User: The target is an anti-sigma factor antagonist from Actinomadura, or possibly one domain of it: MTSADRSTSPPAQGSISCAGGLLLLDILVHPDEPTTELRLTGELDCSTADDLRHHIAVAIDAHDPHRLLLDLSELAFIDSSGLSVMVRAHQLMARRGRLLSLCDPQPRVRRILHVAGLHTRLHITNGKAL

The starting design is a 72-residue minibinder: SDEIENLEEFIEILEDVLPNIEAVLRRGKFIESDDPEEIEEERAYLESFKESLKRNIEATKEELRAARAAAA

Predicted structure:
């Protein structure tokens, strides 16, 4: 059964380039698929990206999912740090022969993924079903 | 060696992203909107994204150099 795990990230001390956003994470485990879902709420920037990266690594280690699903429906903002975490998570899952999926990006996040050309490298869906 | 290969691939992906953003900025078609404030907001976002991407690429190249040095 899933456990909810919420975290926030304070701004990086000594950095003047970070926006100082707030990110909340909910972790849901679906063992019969097997999918581990991370629901992202808020902003993914250089002040919060390491927190996401850490939780992804922990979730993969703890649950060994065949699919890692990032639910982006409540994610309001992403910068290049956040994009980088998603690419790194894709590499990690791909090395294991497994899948990273991103679902329900809001318009700005969807646009930057398309502008970046990552819609051809990343599995982006509407809804959570494969 | 796996870490080095992952970092090399990651840098390659990020470096492919950068010209895509630059091309959109050159063309000036950012969003489907006639509202000048929305257009300017998206332009500013793309410019900021581009600058943070450049910093991320450089930071990752430093990480790669450190990984190569540790493997030598």
């Amino acid at each position: 059964m899933t456990s909810a795990d919420r975290s926030t990230s304070p701004p990086a001390q000594g950095s003047i380039s970070c926006a100082g956003g707030l990110l909340l994470l909910d972790i849901l485990v679906h063992p019969d698929e097997p999918t581990t879902e991370l629901r992202l709420t808020g902003e993914l920037d250089c002040s919060t990206a390491d927190d996401l990266r850490h939780h992804i690594a922990v979730a993969i280690d703890a649950h060994d999912p065949h699919r890692l699903l990032l639910d982006l429906s409540e994610l309001a903002f992403i910068d290049s740090s956040g994009l980088s975490v998603m690419v790194r998570a894709h590499q990690l899952m791909a090395r294991r022969g497994r899948l990273l999926s991103l679902c329900d990006p809001q318009p700005r996040v969807r646009r930057i993924l398309h502008v970046a050309g990552l819609h051809t490298r990343l599995h982006i869906t509407n809804g959570k079903a494969l | 060696s796996d870490e080095i290969e992952n970092l090399e691939e990651f840098i390659e992906i990020l470096e492919d992203v950068l010209p895509n953003i630059e091309a959109v900025l050159r063309r000036g078609k950012f969003i489907e909107s006639d509202d000048p404030e929305e257009i300017e907001e998206e332009r500013a976002y793309l410019e900021s994204f581009k600058e943070s991407l450049k910093r991320n690429i450089e930071a990752t190249k430093e990480e790669l150099r450190a990984a190569r040095a540790a493997a030598a």

How does it sit on the target?

Model: It lays two helices against the target. All structures and shifts in binding described here are computational predictions, with no measurement to confirm them.

On the binder's first helix, F10, I13, V17 and V24 cover a largely nonpolar strip that includes the target's V87, V115, A116 and L118. Alongside, the binder's N6, E9 and D16 make polar contacts among the target's Q91, R95 and R121.

On the second helix, Y45 and F49 settle around the target's F77, L83 and I112, while the binder's S52, L53 and N56 surround the target's S80. The binder's E41, E42 and E63 pair with target arginines.

Each design is compared with the parent sequence, meaning the best so far, and its changes carry forward only if it does better.

User: Does L7T/V17T improve binding to the target?

Model: No, predicted binding is neither better nor worse. T7 hydrogen-bonds to the target's R88, which leucine only grazes. T17 keeps valine's contact with the target's A116 but loses L118, and hydrogen bonds around the target's S80 rearrange. The gains and losses may offset each other.

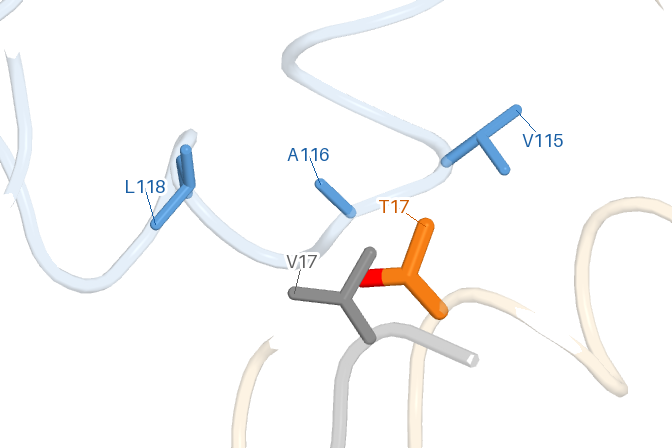
V17T is shown near the target's V115, A116 and L118, with the old side chain gray, the new one orange and target residues blue. Throughout, dashed lines are the polar contacts of just the one model drawn; the description keeps to bonds found in a majority of the models.

User: Does N20V/F49R hold the target more firmly than the parent sequence does?

Model: No, far less firmly, by prediction. In the parent sequence, N20 hydrogen-bonds to the backbone of the target's A116, and F49 lies against the target's D79, S80, L83 and I112. This design cannot be placed reliably, so its contacts are unknown. Burying arginine's charge beside leucine and isoleucine is plausibly costly, though N20V may contribute.

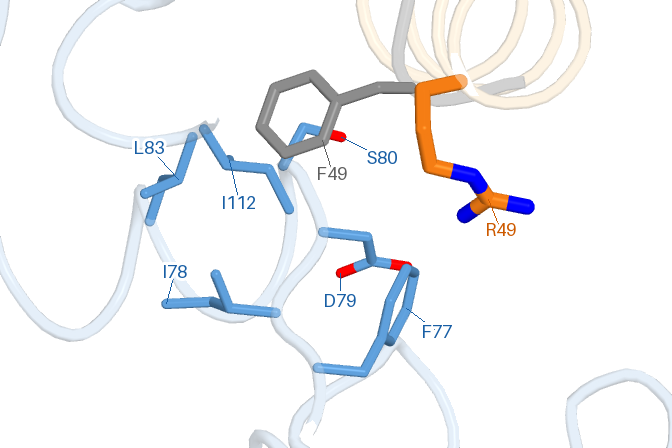
F49R is shown with the target's F77, I78, D79, S80, L83 and I112.

User: Briefly: E42T/L53F and binding?

Model: It is predicted to impair it severely. T42 gives up glutamate's salt bridges to the target's R108 and R111. F53 still rests on the target's S80 but loses the hydrogen bond from its own backbone, while the binder's L46 picks up the target's V115. Either lost charge pairing or crowding by the larger ring could be responsible.

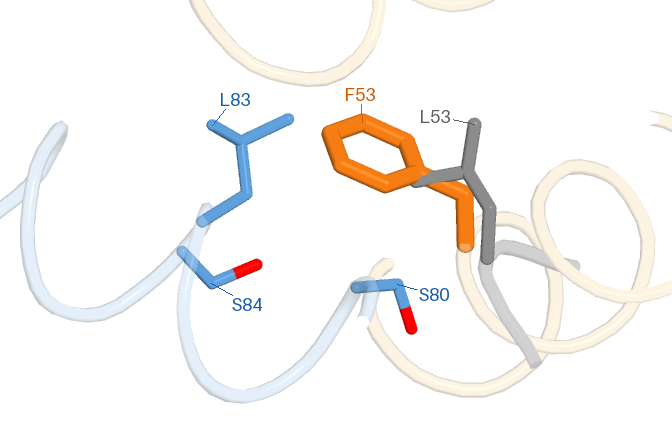
L53F is shown beside the target's S80, L83 and S84.

User: Could you check whether F10D/F30Q gives the target a stronger partner?

Model: No, an equivalent one is expected. F10 covers the target's S84, V87 and R88, whereas D10 forms a salt bridge with R88, and the binder's E63 loses its own bridge to that arginine. The binder's N6 and V17 gain packing, which may help compensate. Position 30, in the binder's loop, only skims the target's R111 with either side chain.

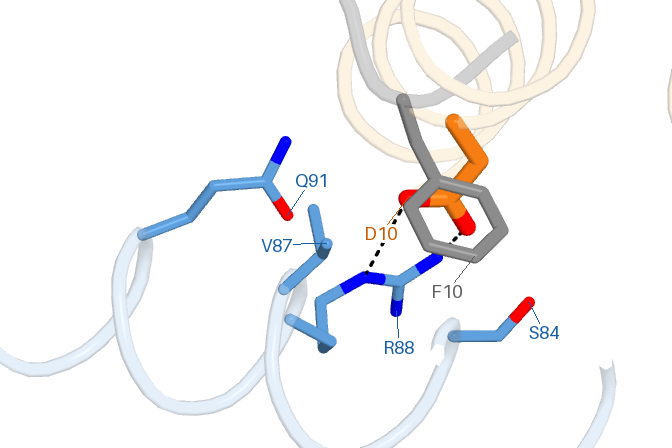
F10D is shown with the target's S84, V87, R88 and Q91.

User: Evaluate L14M/F49W against the parent sequence.

Model: It probably underperforms the parent sequence. M14 reaches the target's L83, where leucine only brushes S84. W49 keeps phenylalanine's packing partners and adds a hydrogen bond to the backbone of the target's I78, and the binder's I21 meets the target's V115. These apparent gains do not explain the decline.

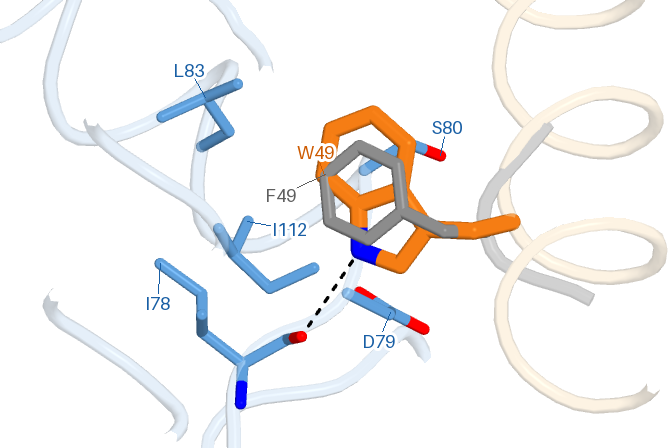
F49W is shown among the target's I78, D79, S80, L83 and I112.

User: Does E9T/F49L leave affinity intact?

Model: No, predicted affinity drops sharply. T9 touches the target's Q91 without glutamate's hydrogen bond. L49 keeps the target's D79, S80 and L83 but no longer reaches I112, and the backbones of the binder's S52 and L53 lose their hydrogen bonds to S80. Leucine may be too short to span this patch, although its effect cannot be separated from that of E9T.

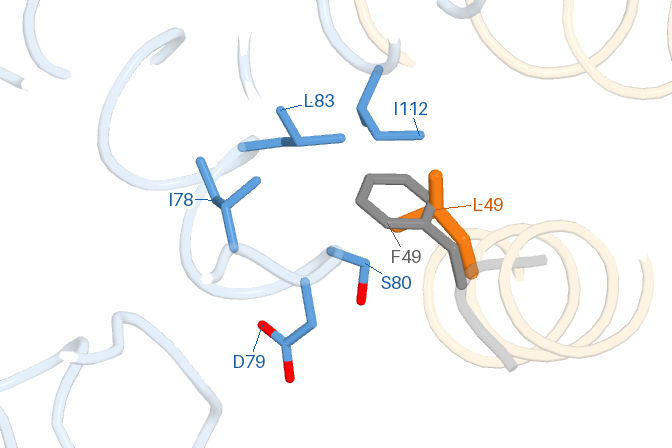
F49L is shown with the target's I78, D79, S80, L83 and I112.

User: Is N20L/F49Y an improvement in binding?

Model: No, it is a predicted regression. L20 has no amide with which to bond to the backbone of the target's A116, and makes only marginal contact. Y49 meets the same residues as phenylalanine, while hydrogen bonds around the target's S80 shift. The added hydroxyl may suit this partly nonpolar site poorly, but neither change is isolated.

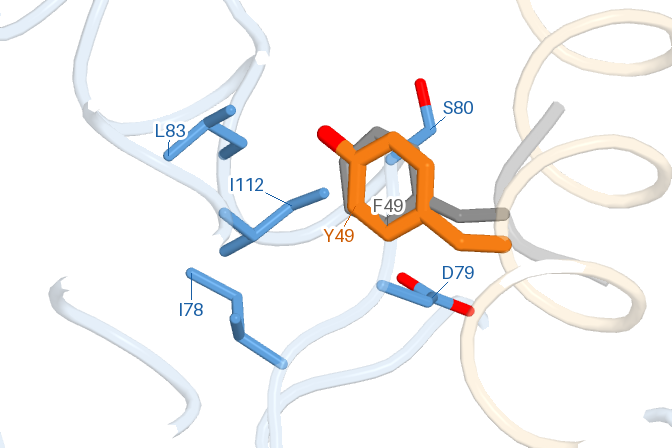
F49Y is shown against the target's I78, D79, S80, L83 and I112.

User: I'm curious whether Y45H/R55Q leaves the target bound more firmly.

Model: No, much less firmly in the prediction. H45 retains tyrosine's packing against the target's F77, R108 and I112, but loses the hydrogen bond to the backbone of I78. Q55 gives up only a glancing contact with the target's S17. Histidine's shorter reach is a plausible cause, though R55Q cannot be excluded.

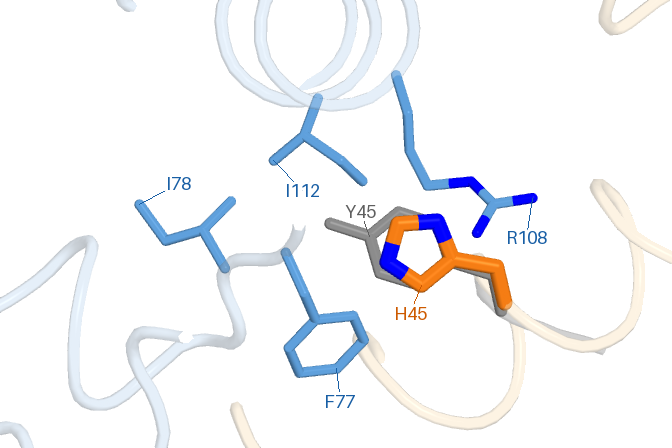
Y45H is shown with the target's F77, I78, R108 and I112.

User: In brief, what does D16E/E41M do to binding?

Model: It has no predicted effect. E16 preserves aspartate's charge and its salt bridge to the target's R121. Uncharged M41 loses the bridge to the target's R108, which suggests that this pairing is dispensable, perhaps because the binder's E42 also engages R108.

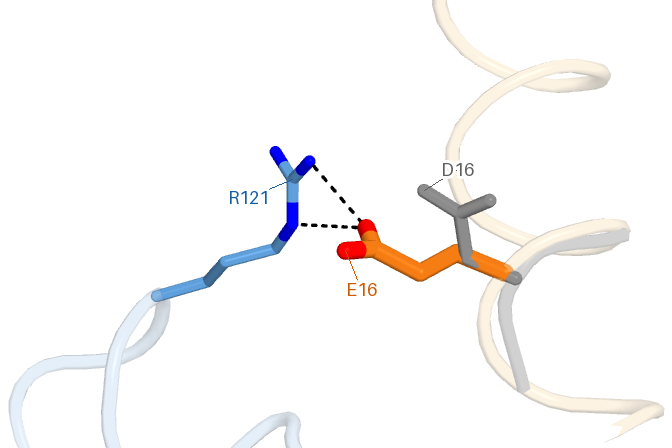
D16E is shown beside the target's R121.

User: Does D2E/S52G give the target a stronger partner than the parent sequence?

Model: Yes, a stronger one is predicted, and it becomes the parent sequence. E2 has less contact with the target's R95 than aspartate does. G52 loses serine's hydrogen bonds to the target's S80 and hardly meets it. These losses do not account for the gain. Removing a side chain might let the helix settle more comfortably, but that is conjecture, and either change could be responsible.

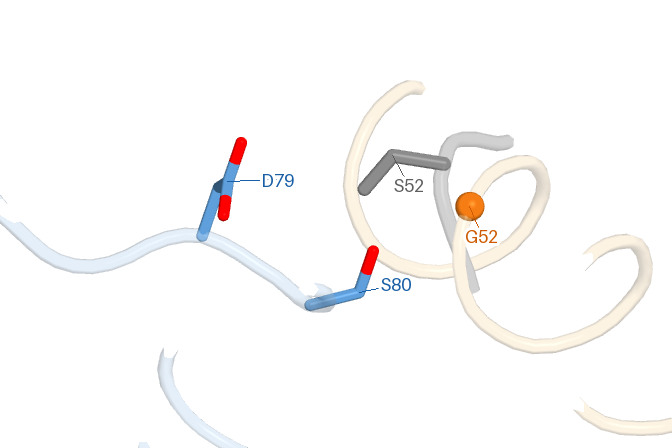
S52G is shown near the target's D79 and S80.

User: How does N20Q/R55L compare with this parent sequence?

Model: It probably matches it, so only D2E/S52G carries forward. Glutamine offers the same amide as asparagine on a longer arm, and Q20 keeps the hydrogen bond to the backbone of the target's A116. L55 loses just a faint contact with the target's S17.

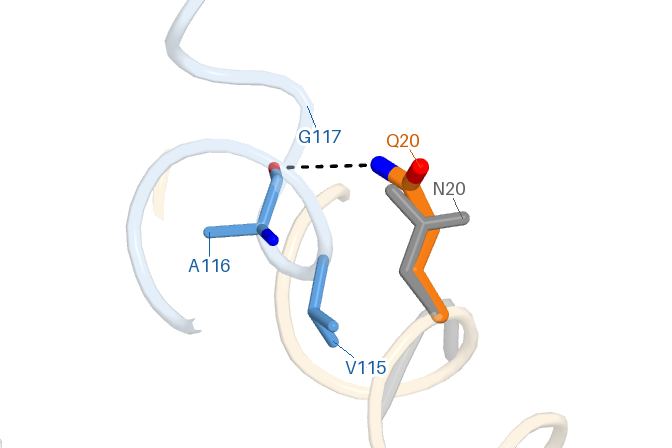
N20Q is shown with the target's V115, A116 and G117.

User: Is affinity preserved with E9Y/D16Y?

Model: Yes, computed affinity is intact. Y9 trades a hydrogen bond to the target's Q91 and a salt bridge to R95 for packing against Q91, which the binder's N6 also engages. Y16 replaces the bridge to the target's R121 with packing against G117 and R121 and a hydrogen bond to the G117 backbone. Ring contacts seem able to stand in for charge pairs here.

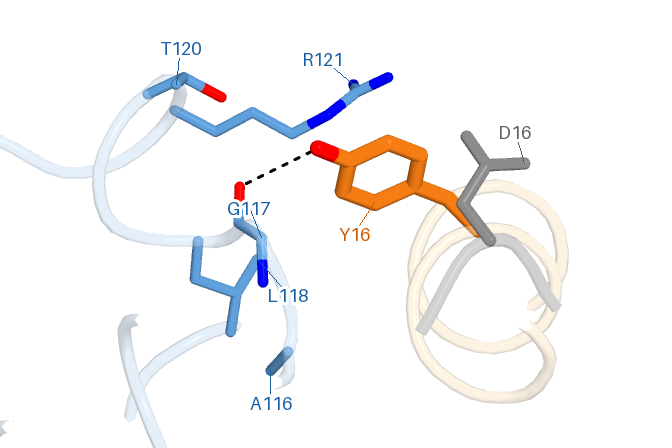
D16Y is shown with the target's A116, G117, L118, T120 and R121.

User: Does E42Y/F49W represent an improvement?

Model: No, modelled binding is about the same. Y42 leans on the target's R111 in place of salt bridges to R108 and R111, and the binder's Y45 loses contact with R108. W49 keeps phenylalanine's partners, adds the target's I78 and bonds to its backbone. Tryptophan fares better here than in L14M/F49W, but both the accompanying change and the parent sequence differ.

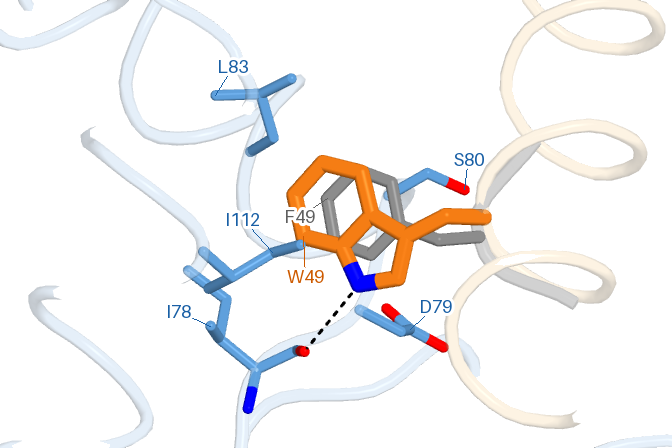
F49W is shown with the target's I78, D79, S80, L83 and I112.

User: Would V17Q/S48A hold the target more firmly?

Model: No, just as firmly, by prediction. Q17 keeps the target's A116 and loses L118, as threonine does. The binder's N20 hydrogen bond and E63 salt bridge also disappear, while position 48 has no lasting target contact either way. Position 17 appears to tolerate a polar side chain.

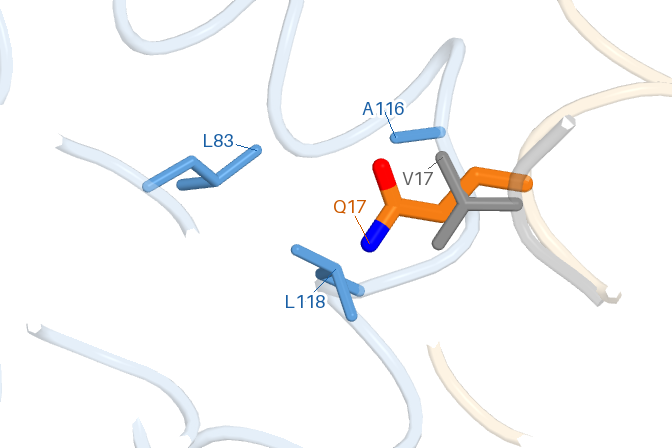
V17Q is shown near the target's L83, A116 and L118.

User: Briefly: N20L/E41Q and binding?

Model: No effect is predicted. L20 rests against the target's A116 instead of bonding to its backbone, and the binder's V17 loses the target's L118. E41 scarcely reaches the target's R108 in this parent sequence, so Q41 has little to lose. The hydrogen bond from position 20 again looks optional.

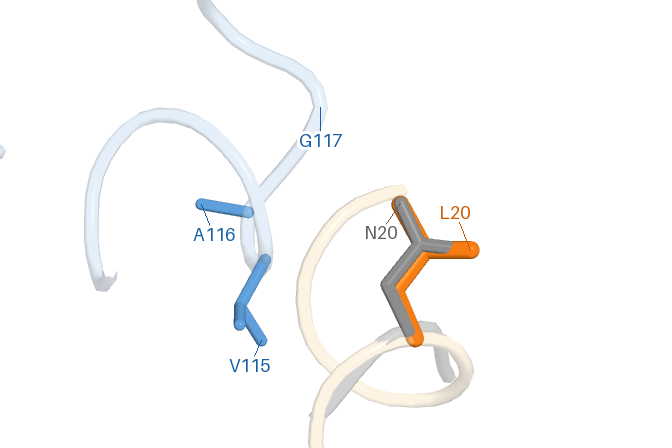
N20L is shown beside the target's V115, A116 and G117.

User: Could you check whether V17W/R55E makes a stronger partner?

Model: No, a weaker one is expected. W17 adds the target's L83 and V87 to valine's contacts, but the binder's N20 hydrogen bond and E63 salt bridge vanish, and E55 loses a slight contact with the target's S17. Those losses are tolerated in other designs, so tryptophan's bulk or the charge reversal at position 55 seems a likelier cause.

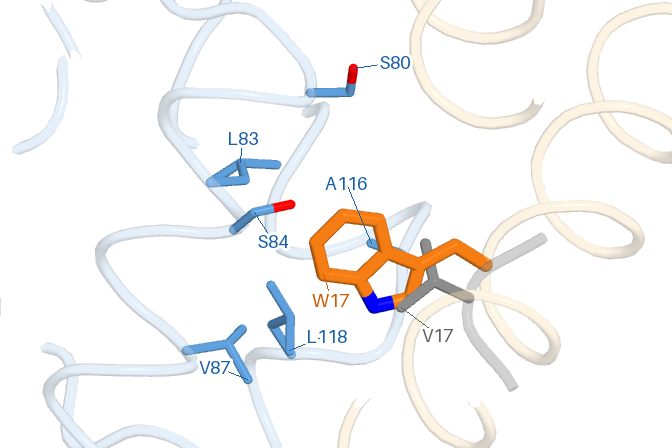
V17W is shown among the target's S80, L83, S84, V87, A116 and L118.

User: Evaluate how F10E/F49Y affects the binder.

Model: It probably underperforms the parent sequence by a wide margin. E10 keeps the target's V87 and R88 and gains a salt bridge to R88, but loses S84. Y49 retains phenylalanine's partners. The contacts say little about so large a drop. Both designs with Y49 do worse, which casts suspicion on its hydroxyl, though a charge against the target's V87 could also hurt.

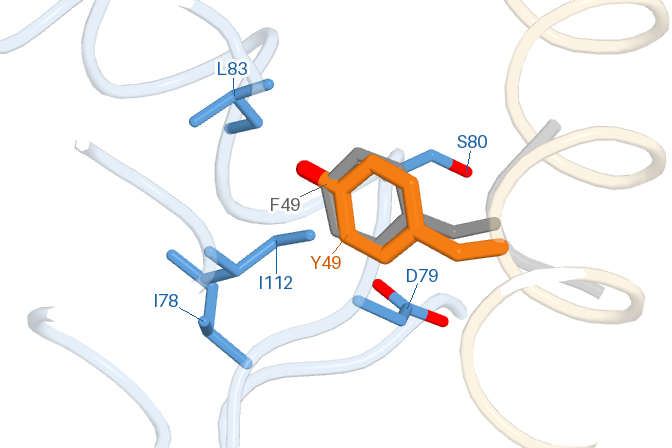
F49Y is shown with the target's I78, D79, S80, L83 and I112.

User: Does F49M/N56H leave affinity unchanged?

Model: No, predicted affinity actually increases, and this becomes the parent sequence. Flexible, nonpolar M49 reaches the target's D79, S80, L83 and I112, as phenylalanine does. N56 hydrogen-bonds to the target's S84 and the backbone of S80, whereas H56 lies across S80, S81 and S84 and bonds to S81. A polar ring may suit these serines by offering both surface and hydrogen bonding, but neither change can take the credit alone.

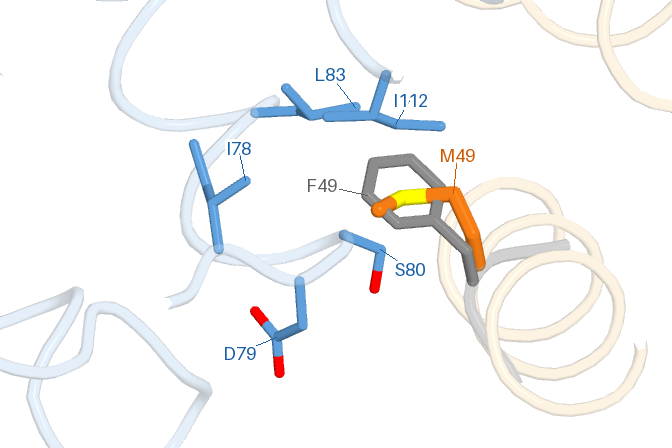
F49M is shown among the target's I78, D79, S80, L83 and I112.

User: Which design is best overall?

Model: The one carrying D2E/F49M/S52G/N56H, which has a confidently modelled interface and is predicted to bind far better than the start: SEEIENLEEFIEILEDVLPNIEAVLRRGKFIESDDPEEIEEERAYLESMKEGLKRHIEATKEELRAARAAAA

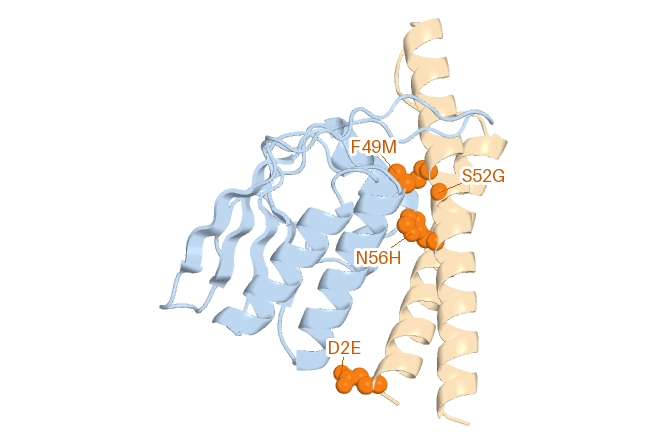
The final complex is shown with the target pale blue, the binder pale orange and side chains that differ from the start as orange spheres.

User: What does this target want from a binder?

Model: The predictions favor a close fit along the binder's second helix, although paired changes make each preference an inference. At position 45 they favor tyrosine, which both packs and reaches the backbone of the target's I78. At 49 they favor methionine or phenylalanine, nonpolar and long enough to span the target's L83 and I112. Facing the target's serines, the best design has glycine at 52, leucine at 53 and histidine at 56.

The first helix covers the target's V87 and A116 through F10, I13 and V17, and appears more forgiving. Designs with aspartate at 10, threonine or glutamine at 17, or tyrosines at 9 and 16 hold level, and several salt bridges look replaceable.

The predictions argue against arginine, leucine or tyrosine at binder position 49, and show no advantage for tryptophan there. They also caution against histidine at 45 and bulky rings at 17 or 53. Extra contacts alone do not ensure better predicted binding; side chains whose size and polarity match the site seem to matter more.